# Substitutions in a minibinder against PagC

The target is the virulence membrane protein PagC from Xenorhabdus.

Target sequence: MTMKKALLFTLVASGFLYGSLAHANSQTVAIGFAQSKVQDFKHINGVNLHYRYEWDYPISIISSFTYMKGSENATQGNMRNHFDLKYYALMAGPAYRINDYVSVYGLLGFAHTKAHLSGSGVSIQQGHRRVVSYKGDDNSTDFAYGAGVEVNPMPNFSVYAGYEGSAIKNHGTRLDINGFNIGVGYRF

Starting binder sequence: MTEKEMLELMREQAKQFLQAVEALLKEAEGSDDEHKGPQIAFLEAVKQALLAFIEAIEEDMEEDNN

Structure prediction before any mutation:
Amino acid sequence: MTMKKALLFTLVASGFLYGSLAHANSQTVAIGFAQSKVQDFKHINGVNLHYRYEWDYPISIISSFTYMKGSENATQGNMRNHFDLKYYALMAGPAYRINDYVSVYGLLGFAHTKAHLSGSGVSIQQGHRRVVSYKGDDNSTDFAYGAGVEVNPMPNFSVYAGYEGSAIKNHGTRLDINGFNIGVGYRF
Amino acid sequence: MTEKEMLELMREQAKQFLQAVEALLKEAEGSDDEHKGPQIAFLEAVKQALLAFIEAIEEDMEEDNN
């Protein structure tokens, strides 16, 4: 699926979901913990939010919002570097209610990452010590996908666990992002 | 779509979700349901997370506007 098609699907699904609130049969609002591993970087952590709209039909629509952060410090010789990573994702897709207790869902969308590098070091030039500082930013937007299970132990309560994947493109290379989210919610 | 347009989409969808949460808060506050208190507290937490998400996106959009 191309990025344009995933974007259009996400936009249409999200718009249909929120535009239908006046006739909602059930709305589930959930919040959870998210953690992902970014290739060649430490873990990033944050929050995941779900909104699910159900009508009297086994297939429903769910949207997912994820925000995660992470940082890393590195010292090499006279250089001290600080890396910050921010991750934002919007996904949407179908959920299928298998029975009163269990649903499965699949999500497509996109993620935006922002990397910030800062650092300082001591340089010796012509026999003199100098402190040098530098900063850098980079952004990436790529396809995101997810899947998971939502359980309703009681009609008004939900618990979910899911997978979320995406990537960072950096100068012709791809760094994979893979993670999970787990949360609780109310079904209205 | 450009990166700016994608961030704008995320922001707008988060604002729509916020409107849904605010509507649910209004209904819960007017309810006599015995589960009212915990539901209101939960929805307030989701609202604060959405506000933080929107703010973070808006800050990044300003930094990317050059």
């Amino acid at each position: 699926m191309t990025m344009k098609k995933a974007l259009l699907f996400t936009l249409v699904a999200s718009g249909f979901l929120y535009g239908s609130l006046a006739h909602a049969n059930s709305q589930t609002v959930a919040i959870g913990f998210a953690q992902s591993k970014v290739q060649d970087f430490k873990h990033i952590n944050g929050v995941n939010l779900h909104y699910r709209y159900e009508w009297d039909y086994p297939i429903s629509i769910i949207s997912s919002f994820t925000y995660m952060k992470g940082s890393e410090n590195a010292t090499q010789g006279n250089m001290r570097n600080h890396f910050d990573l921010k991750y934002y994702a919007l996904m949407a897709g179908p959920a299928y209610r298998i029975n009163d207790y269990v649903s499965v869902y699949g999500l497509l969308g996109f993620a935006h990452t922002k990397a910030h590098l800062s650092g300082s070091g001591v340089s010796i030039q012509q026999g003199h010590r100098r402190v040098v500082s530098y900063k850098g930013d980079d952004n990436s937007t790529d396809f995101a996908y997810g899947a998971g299970v939502e359980v309703n132990p009681m009609p008004n309560f939900s618990v979910y666990a899911g997978y979320e994947g995406s990537a960072i493109k950096n100068h012709g290379t791809r760094l994979d992002i893979n993670g999970f989210n787990i949360g609780v919610g109310y079904r209205f | 779509m450009t990166e700016k347009e994608m961030l704008e989409l995320m922001r707008e969808q988060a604002k729509q979700f916020l409107q849904a949460v605010e509507a649910l808060l209004k209904e819960a506050e007017g309810s006599d349901d015995e589960h009212k208190g915990p539901q209101i507290a939960f929805l307030e937490a989701v609202k604060q997370a959405l506000l933080a998400f929107i703010e973070a996106i808006e800050e990044d959009m300003e930094e990317d506007n050059n």

Every structure and every change in binding described here is a computed prediction, not a measurement.

## E3K+L7P+Q13R+L50W

The starting binder is the first reference. Its Glu3 and Leu7 touch target His112, Gln13 meets target Phe65 and Leu90, and Leu50 rests on target Leu49. The mutant scores far below it and cannot be placed reliably on PagC. Proline probably disrupts the first helix, though any of the substitutions could contribute.

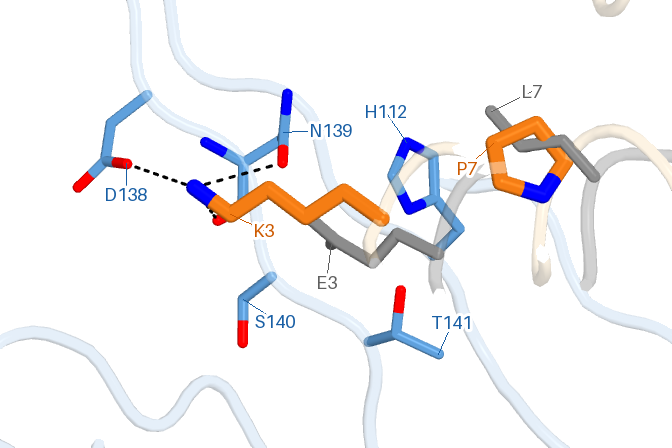
E3K and L7P near target His112 and Thr141, with old side chains gray, new ones orange and target residues blue. Throughout, dashed lines are the polar contacts of just the one model drawn; some don't hold up in repeat predictions, and the text doesn't count them.

## A14E+F42N+A45V+A56T

Binder Phe42 covers a target patch including Val29, Ile31 and Tyr186, while Ala14, Ala45 and Ala56 lie by target Phe65, Ile31 and Tyr88, respectively. This combination is predicted to be strongly deleterious. No credible complex emerges, perhaps because a broad aromatic contact disappears while a charge arrives beside Phe65.

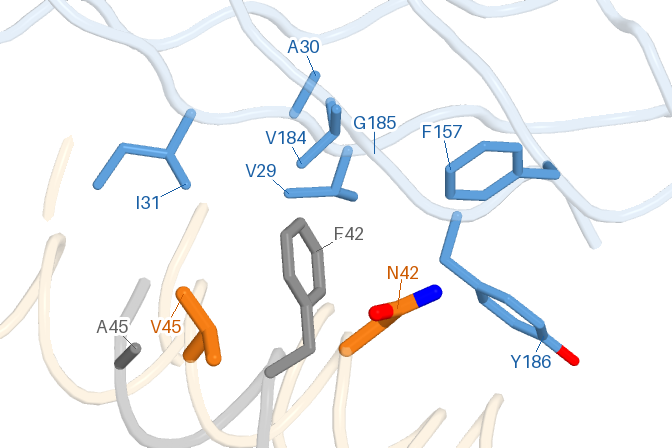
F42N and A45V beside target Val29, Ile31 and Tyr186.

## M6A+D60E

Binder Met6 lies against target Phe110 and Thr141. Binder Asp60 hydrogen-bonds to target Tyr88 and forms a salt bridge with Lys114. The pair is computed to be favorable and becomes the reference.

Glu60 keeps both polar interactions and also lies against Lys114. Ala6 still touches Phe110, which binder Met1 now reaches too. The longer acid may fit its partners better, or the smaller residue may let the first helix settle; their contributions cannot be separated.

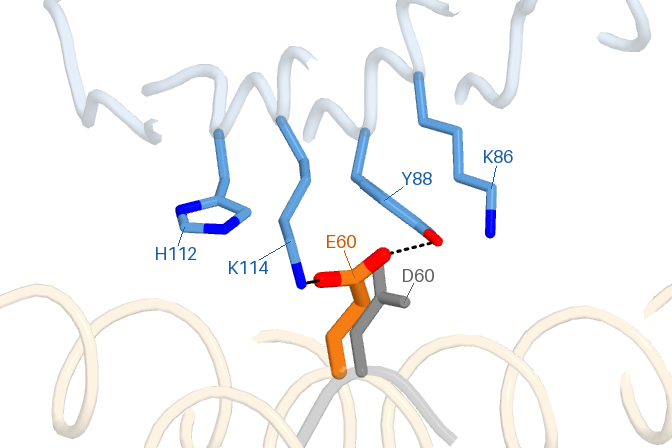
D60E with target Tyr88 and Lys114.

## E12A+A52F

Neither Glu12 nor Ala52 of the binder contacts the target consistently. Replacing them is predicted to be neutral, and the reference stays. Phe52 reaches target Tyr67, a reminder that an added contact need not improve a design.

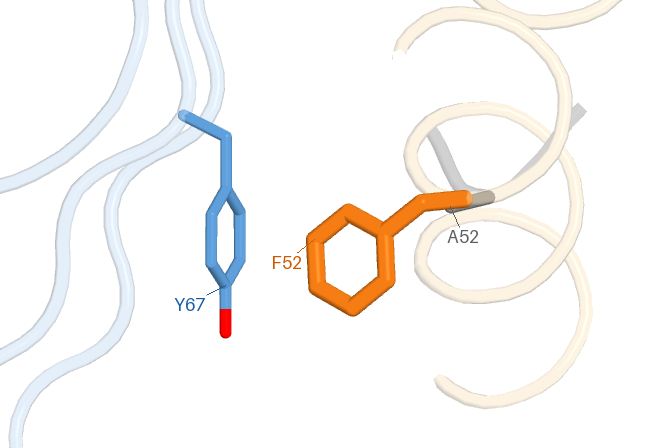
A52F next to target Tyr67.

## L9K+M10L+L24E+F53N

Binder Leu9 and Met10 share target Phe110, with Met10 extending to Tyr88. Binder Leu24 meets target Gln27 and Phe188, and Phe53 meets target Phe65 and Tyr67. The mutant scores far below the reference, with no dependable bound arrangement. Making several hydrophobic contacts polar at once plausibly removes too much packing.

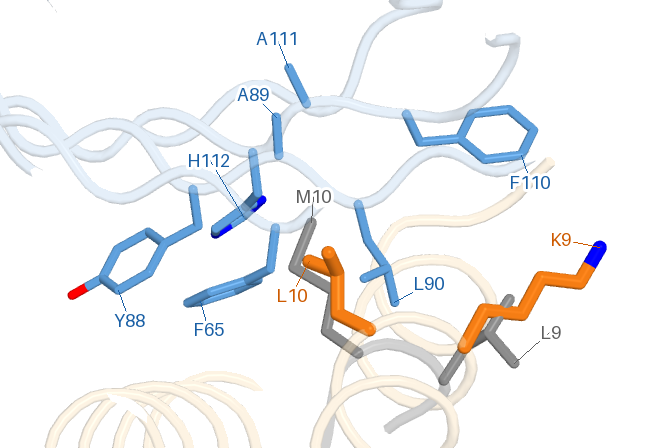
M10L and L9K near target Tyr88, Leu90 and Phe110.

## L7F+F42Y+L43V+D64N

Binder Leu7 touches target His112, Phe42 and Leu43 share target Val29, and Asp64 pairs with target Lys114 and Asn139. The result is computed to be neutral, so nothing is carried forward.

Phe7 adds contacts with target Tyr88 and Lys114, and Tyr42 hydrogen-bonds to the target backbone at Ile31 and Val184. However, Tyr42 and Val43 both leave Val29, and Asn64 loses the salt bridge. Gains and losses may cancel.

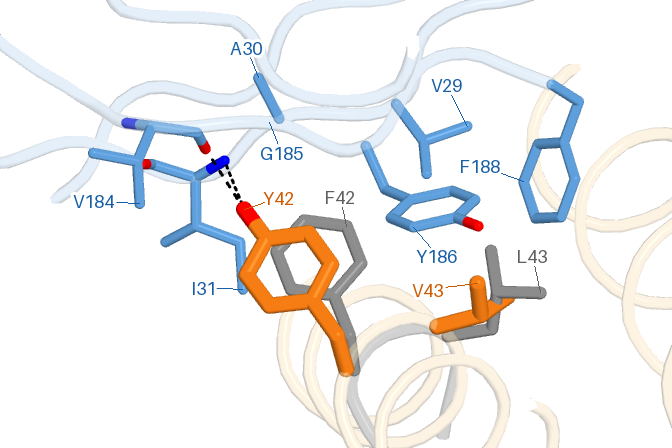
F42Y and L43V among target Val29, Ile31, Val184 and Phe188.

## T2L+Q13I+L50V+E60L

Binder Thr2 has no lasting partner, Gln13 touches target Phe65 and Leu90, Leu50 touches target Leu49, and Glu60 links target Tyr88 and Lys114. These substitutions are computed to be highly unfavorable.

The binder shifts, Ile13 loses Leu90, and Val50 only grazes Leu49. Leu60 remains against Tyr88 but can form neither the hydrogen bond nor the salt bridge, a likely part of the cost.

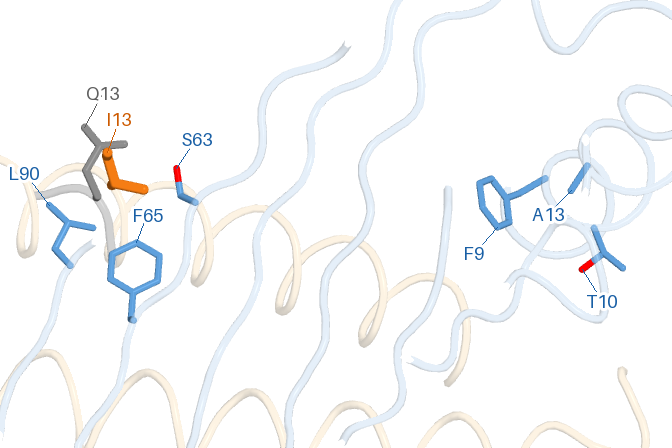
Q13I near target Phe65 and Leu90.

## F17R+L50E

Binder Phe17 spans a central target patch including Val29, Leu49, Tyr51 and Phe65, and binder Leu50 also touches Leu49. The mutant scores about level with the reference, which is retained.

Arg17 lies along Tyr51 and Phe65, while Glu50 keeps Leu49 and hydrogen-bonds to Tyr51. Long charged side chains have nonpolar stems that may preserve some packing, and their opposite charges may offset each other.

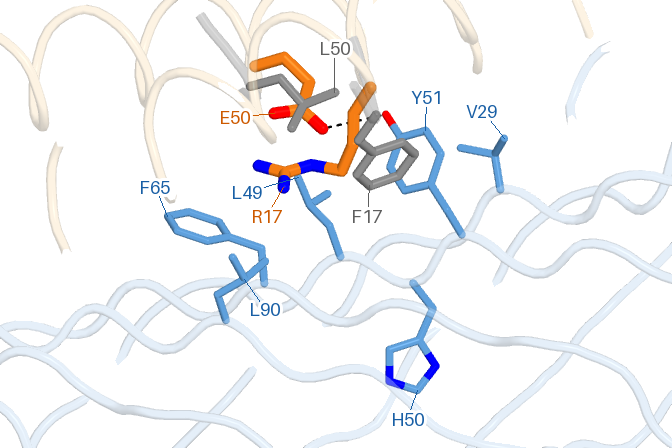
F17R and L50E with target Leu49, Tyr51 and Phe65.

## Q16W+L24W

Binder Gln16 has no regular target contact, whereas Leu24 sits against target Gln27 and Phe188. The tryptophans are predicted to be deleterious. Trp16 reaches target Leu17 and Tyr18, and Trp24 adds a hydrogen bond to Gln27, but binder Ala20 loses target Tyr51. The bulk may unseat the helix, although the contacts do not clearly explain the decline.

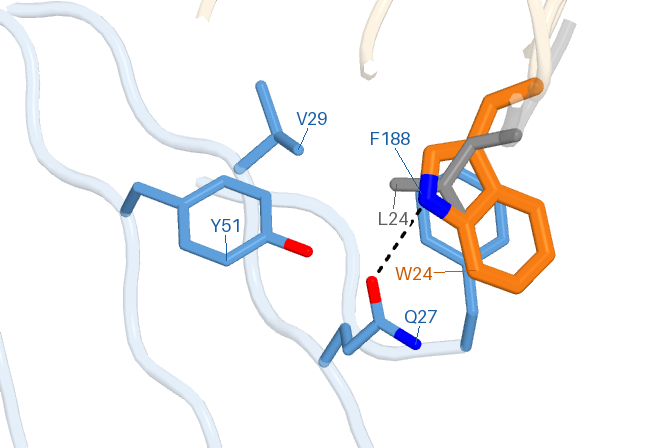
L24W beside target Gln27, Tyr51 and Phe188.

## E5Q+Q13F

Binder Glu5 makes no persistent contact, and Gln13 lies against target Phe65 and Leu90. The change is predicted to be neutral and is not kept. Phe13 has the same partners as glutamine, while binder Leu9 loses Leu90, so the ring may simply redistribute packing.

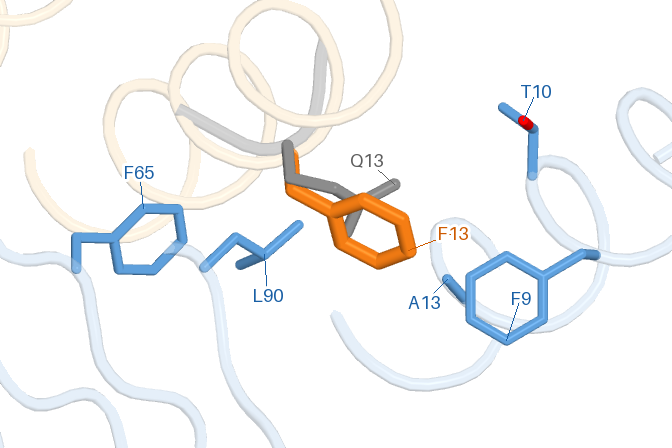
Q13F against target Phe65 and Leu90.

## A23M+Q39L+V46W+I57W

Binder Ala23 has no stable partner. Along the second helix, Gln39 meets target Tyr186 and Phe188, Val46 meets target Val29 and Ile31, and Ile57 meets target Tyr88. The mutant is computed to be very unfavorable, and its position on the target is uncertain. The tryptophans may be too large for sites that smaller aliphatic residues already fill.

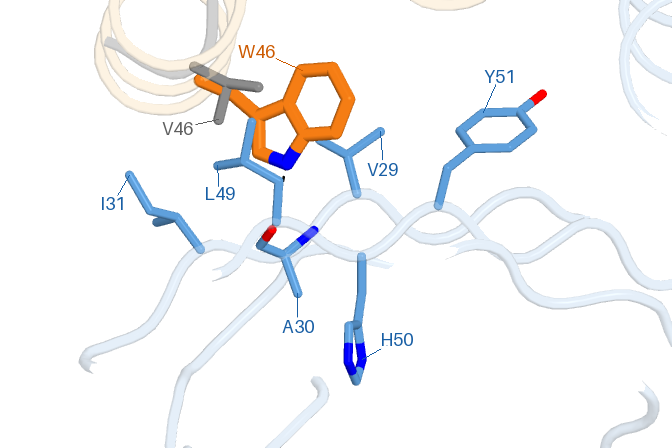
V46W near target Val29, Ile31 and Leu49.

## L7A+L9I+L24R+P38A

Binder Leu7 contacts target His112, Leu9 contacts target Leu90 and Phe110, and Leu24 contacts target Gln27 and Phe188. Binder Pro38 just brushes target Tyr186. This mutant scores below the reference.

Ala7 and Ala38 fall out of contact, Ile9 trades Leu90 for the target's own Leu7, and binder Gln39 loses Phe188. Arg24 hydrogen-bonds to Gln27, apparently too little to repay the lost packing.

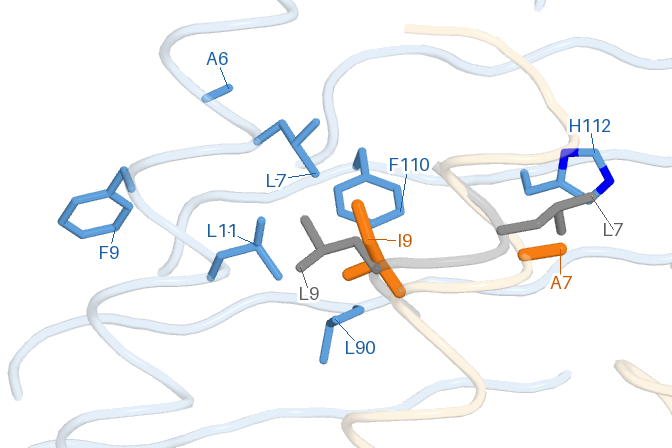
L9I and L7A near target Leu90, Phe110 and His112.

## L9E+A14R+A20G+Q39F

Binder Ala14 and Ala20 sit against target Phe65 and Tyr51, respectively. Binder Leu9 touches target Leu90 and Phe110, and Gln39 touches target Tyr186 and Phe188. The set is predicted to be severely deleterious and yields no trustworthy complex. Arginine may not fit where alanine did, and glycine tends to destabilize helices.

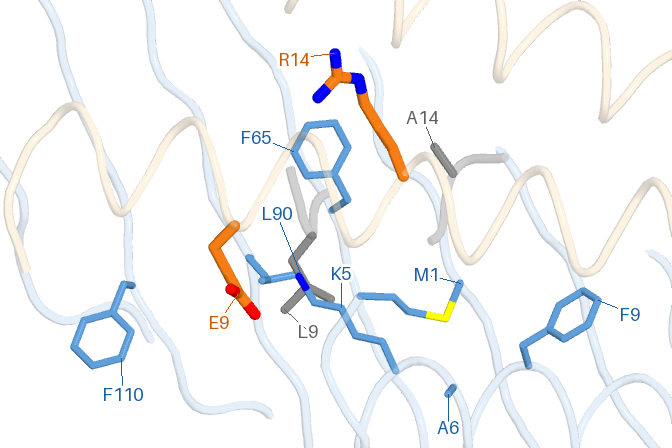
L9E and A14R near target Phe65, Leu90 and Phe110.

## L24S+L43V

Both binder leucines touch target Phe188; Leu24 also meets target Gln27, and Leu43 target Val29. Shortening them is computed to be unfavorable. Ser24 keeps only Phe188, and Val43 makes just glancing contacts. Since L43V appeared earlier in a neutral mutant, suspicion falls on the serine or on thinning both sides of this patch together.

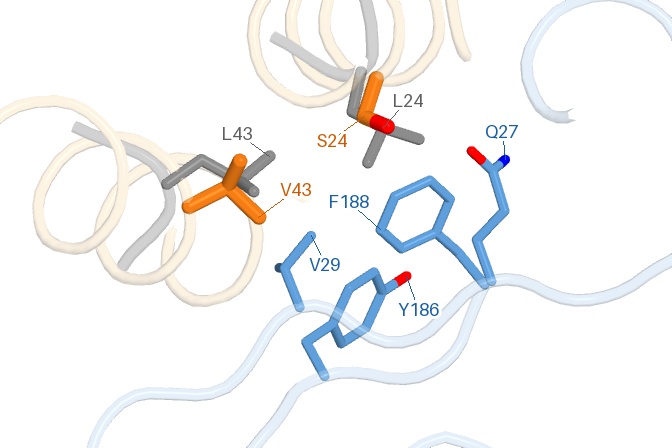
L24S and L43V with target Gln27, Val29 and Phe188.

## L9K+Q16H+L24F+D64E

Binder Leu9 rests on target Leu90 and Phe110, Gln16 is free, Leu24 meets target Gln27 and Phe188, and Asp64 engages target Lys114 and Asn139. The mutant scores on a par with the reference and does not replace it.

Lys9 retains Phe110, Glu64 retains only Asn139, and Phe24 gains target Val29 as binder Leu43 loses it. Position 24 seems to accept another hydrophobic residue, and L9K alone probably does not explain the earlier large drop.

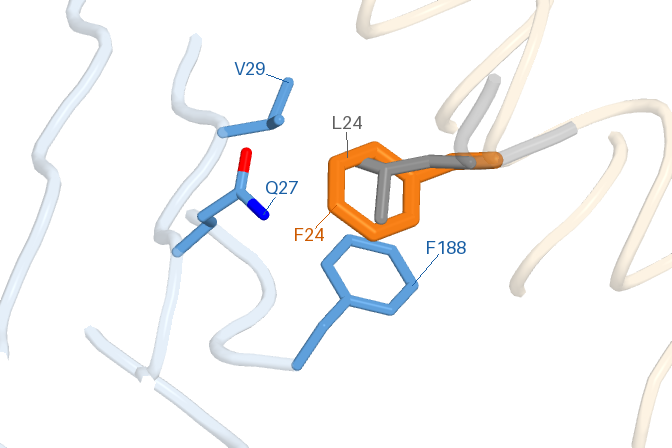
L24F among target Gln27, Val29 and Phe188.

## A6Y+A14M+A20W+L43W

Binder Ala6, Ala14 and Ala20 face the target rings of Phe110, Phe65 and Tyr51, respectively, and Leu43 faces target Val29 and Phe188. Enlarging them all is predicted to be strongly deleterious.

Every new side chain finds target contacts, and Tyr6 even hydrogen-bonds to the target backbone. Yet binder Met1, Leu9 and Met10 each lose packing, suggesting that the bulk props the first helix away from its usual seat.

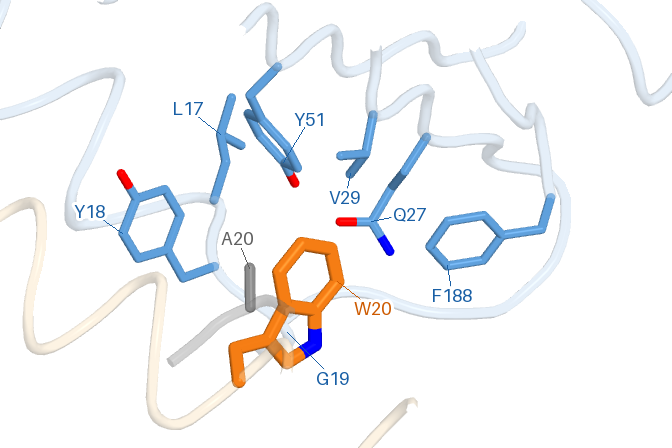
A20W near target Gln27, Val29, Tyr51 and Phe188.

## E3N+L9M+Q16E+L50I

Binder Glu3 hydrogen-bonds to target His112 and Thr141, Leu9 touches target Leu90 and Phe110, Gln16 lacks a consistent partner, and Leu50 touches target Leu49. The mutant is predicted to be beneficial and becomes the reference.

Asn3 keeps the hydrogen bonds to the side chain and backbone of Thr141, and still rests against His112. Glu16 reaches target Phe16, Met9 keeps Phe110, and Ile50 only skims Leu49. The new contact or the shorter, uncharged residue at position 3 may help, but the contacts offer no clear explanation.

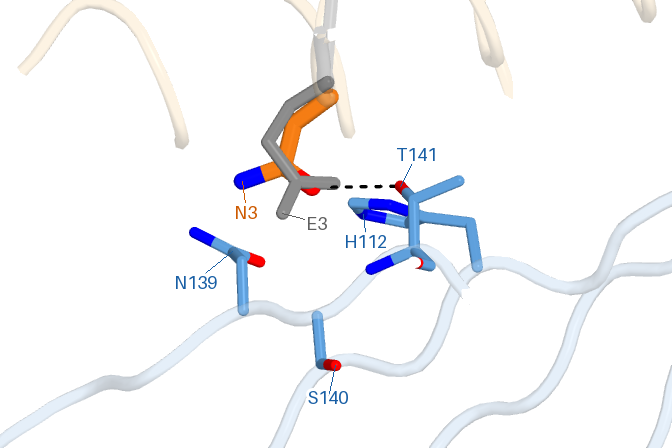
E3N beside target His112 and Thr141.

## A6V+M9W+L43K+V46N

Binder Ala6 and Met9 share target Phe110. Binder Leu43 and Val46 share target Val29 and also reach Phe188 and Ile31, respectively. The mutant scores far below the reference.

Trp9 adds target Phe9 and Leu90, but Lys43 loses Val29, Asn46 loses Ile31, and binder Phe17 also leaves Val29. Polar groups on this hydrophobic patch are a likely cause, possibly compounded by crowding from tryptophan.

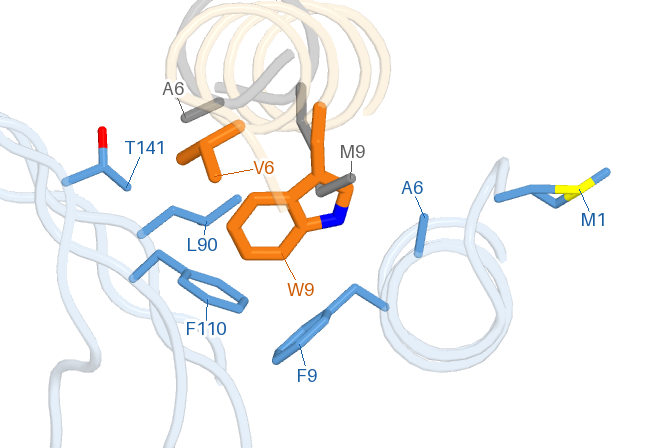
M9W and A6V near target Phe9, Leu90, Phe110 and Thr141.

## The resulting design

The best design combines M6A+D60E with E3N+L9M+Q16E+L50I. It scores above the starting binder, and its interface is predicted with confidence.

Final sequence: MTNKEALEMMREQAKEFLQAVEALLKEAEGSDDEHKGPQIAFLEAVKQAILAFIEAIEEEMEEDNN

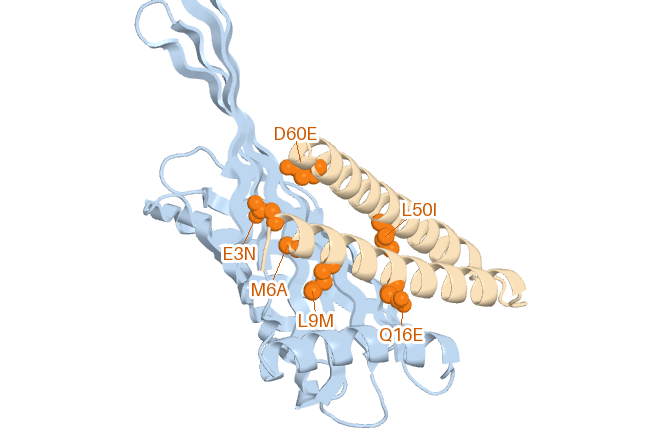
The final complex, with the target pale blue, the binder pale orange and side chains that differ from the start as orange spheres.

## What PagC wants from a binder

The predictions favor two helices laid along a largely hydrophobic face of the target's strands, with polar anchors at one end. Every mutant changes several residues, so preferences at single positions remain inferences.

On the binder's second helix, they favor an aromatic residue at 42 and moderate aliphatic residues at 43 and 46, covering target Val29, Ile31, Tyr186 and Phe188. Leucine or phenylalanine suits binder position 24 at the edge of that patch. Binder Met10, Phe53 and Ile57 continue the packing across target Phe65, Tyr88 and Phe110, and alanine suits positions 6, 14 and 20, which face target rings.

The favored polar anchors are binder Glu60, against target Tyr88 and Lys114, and a hydrogen-bonding residue such as Asn3 beside target Thr141. Binder positions 9 and 64 tolerate some variety, as do 17 and 50 when changed together to arginine and glutamate.

The predictions argue against proline or glycine within the first helix, polar residues at 24, 43 and 46, a nonpolar residue at 60, and bulky side chains that gain contacts by displacing packing already in place.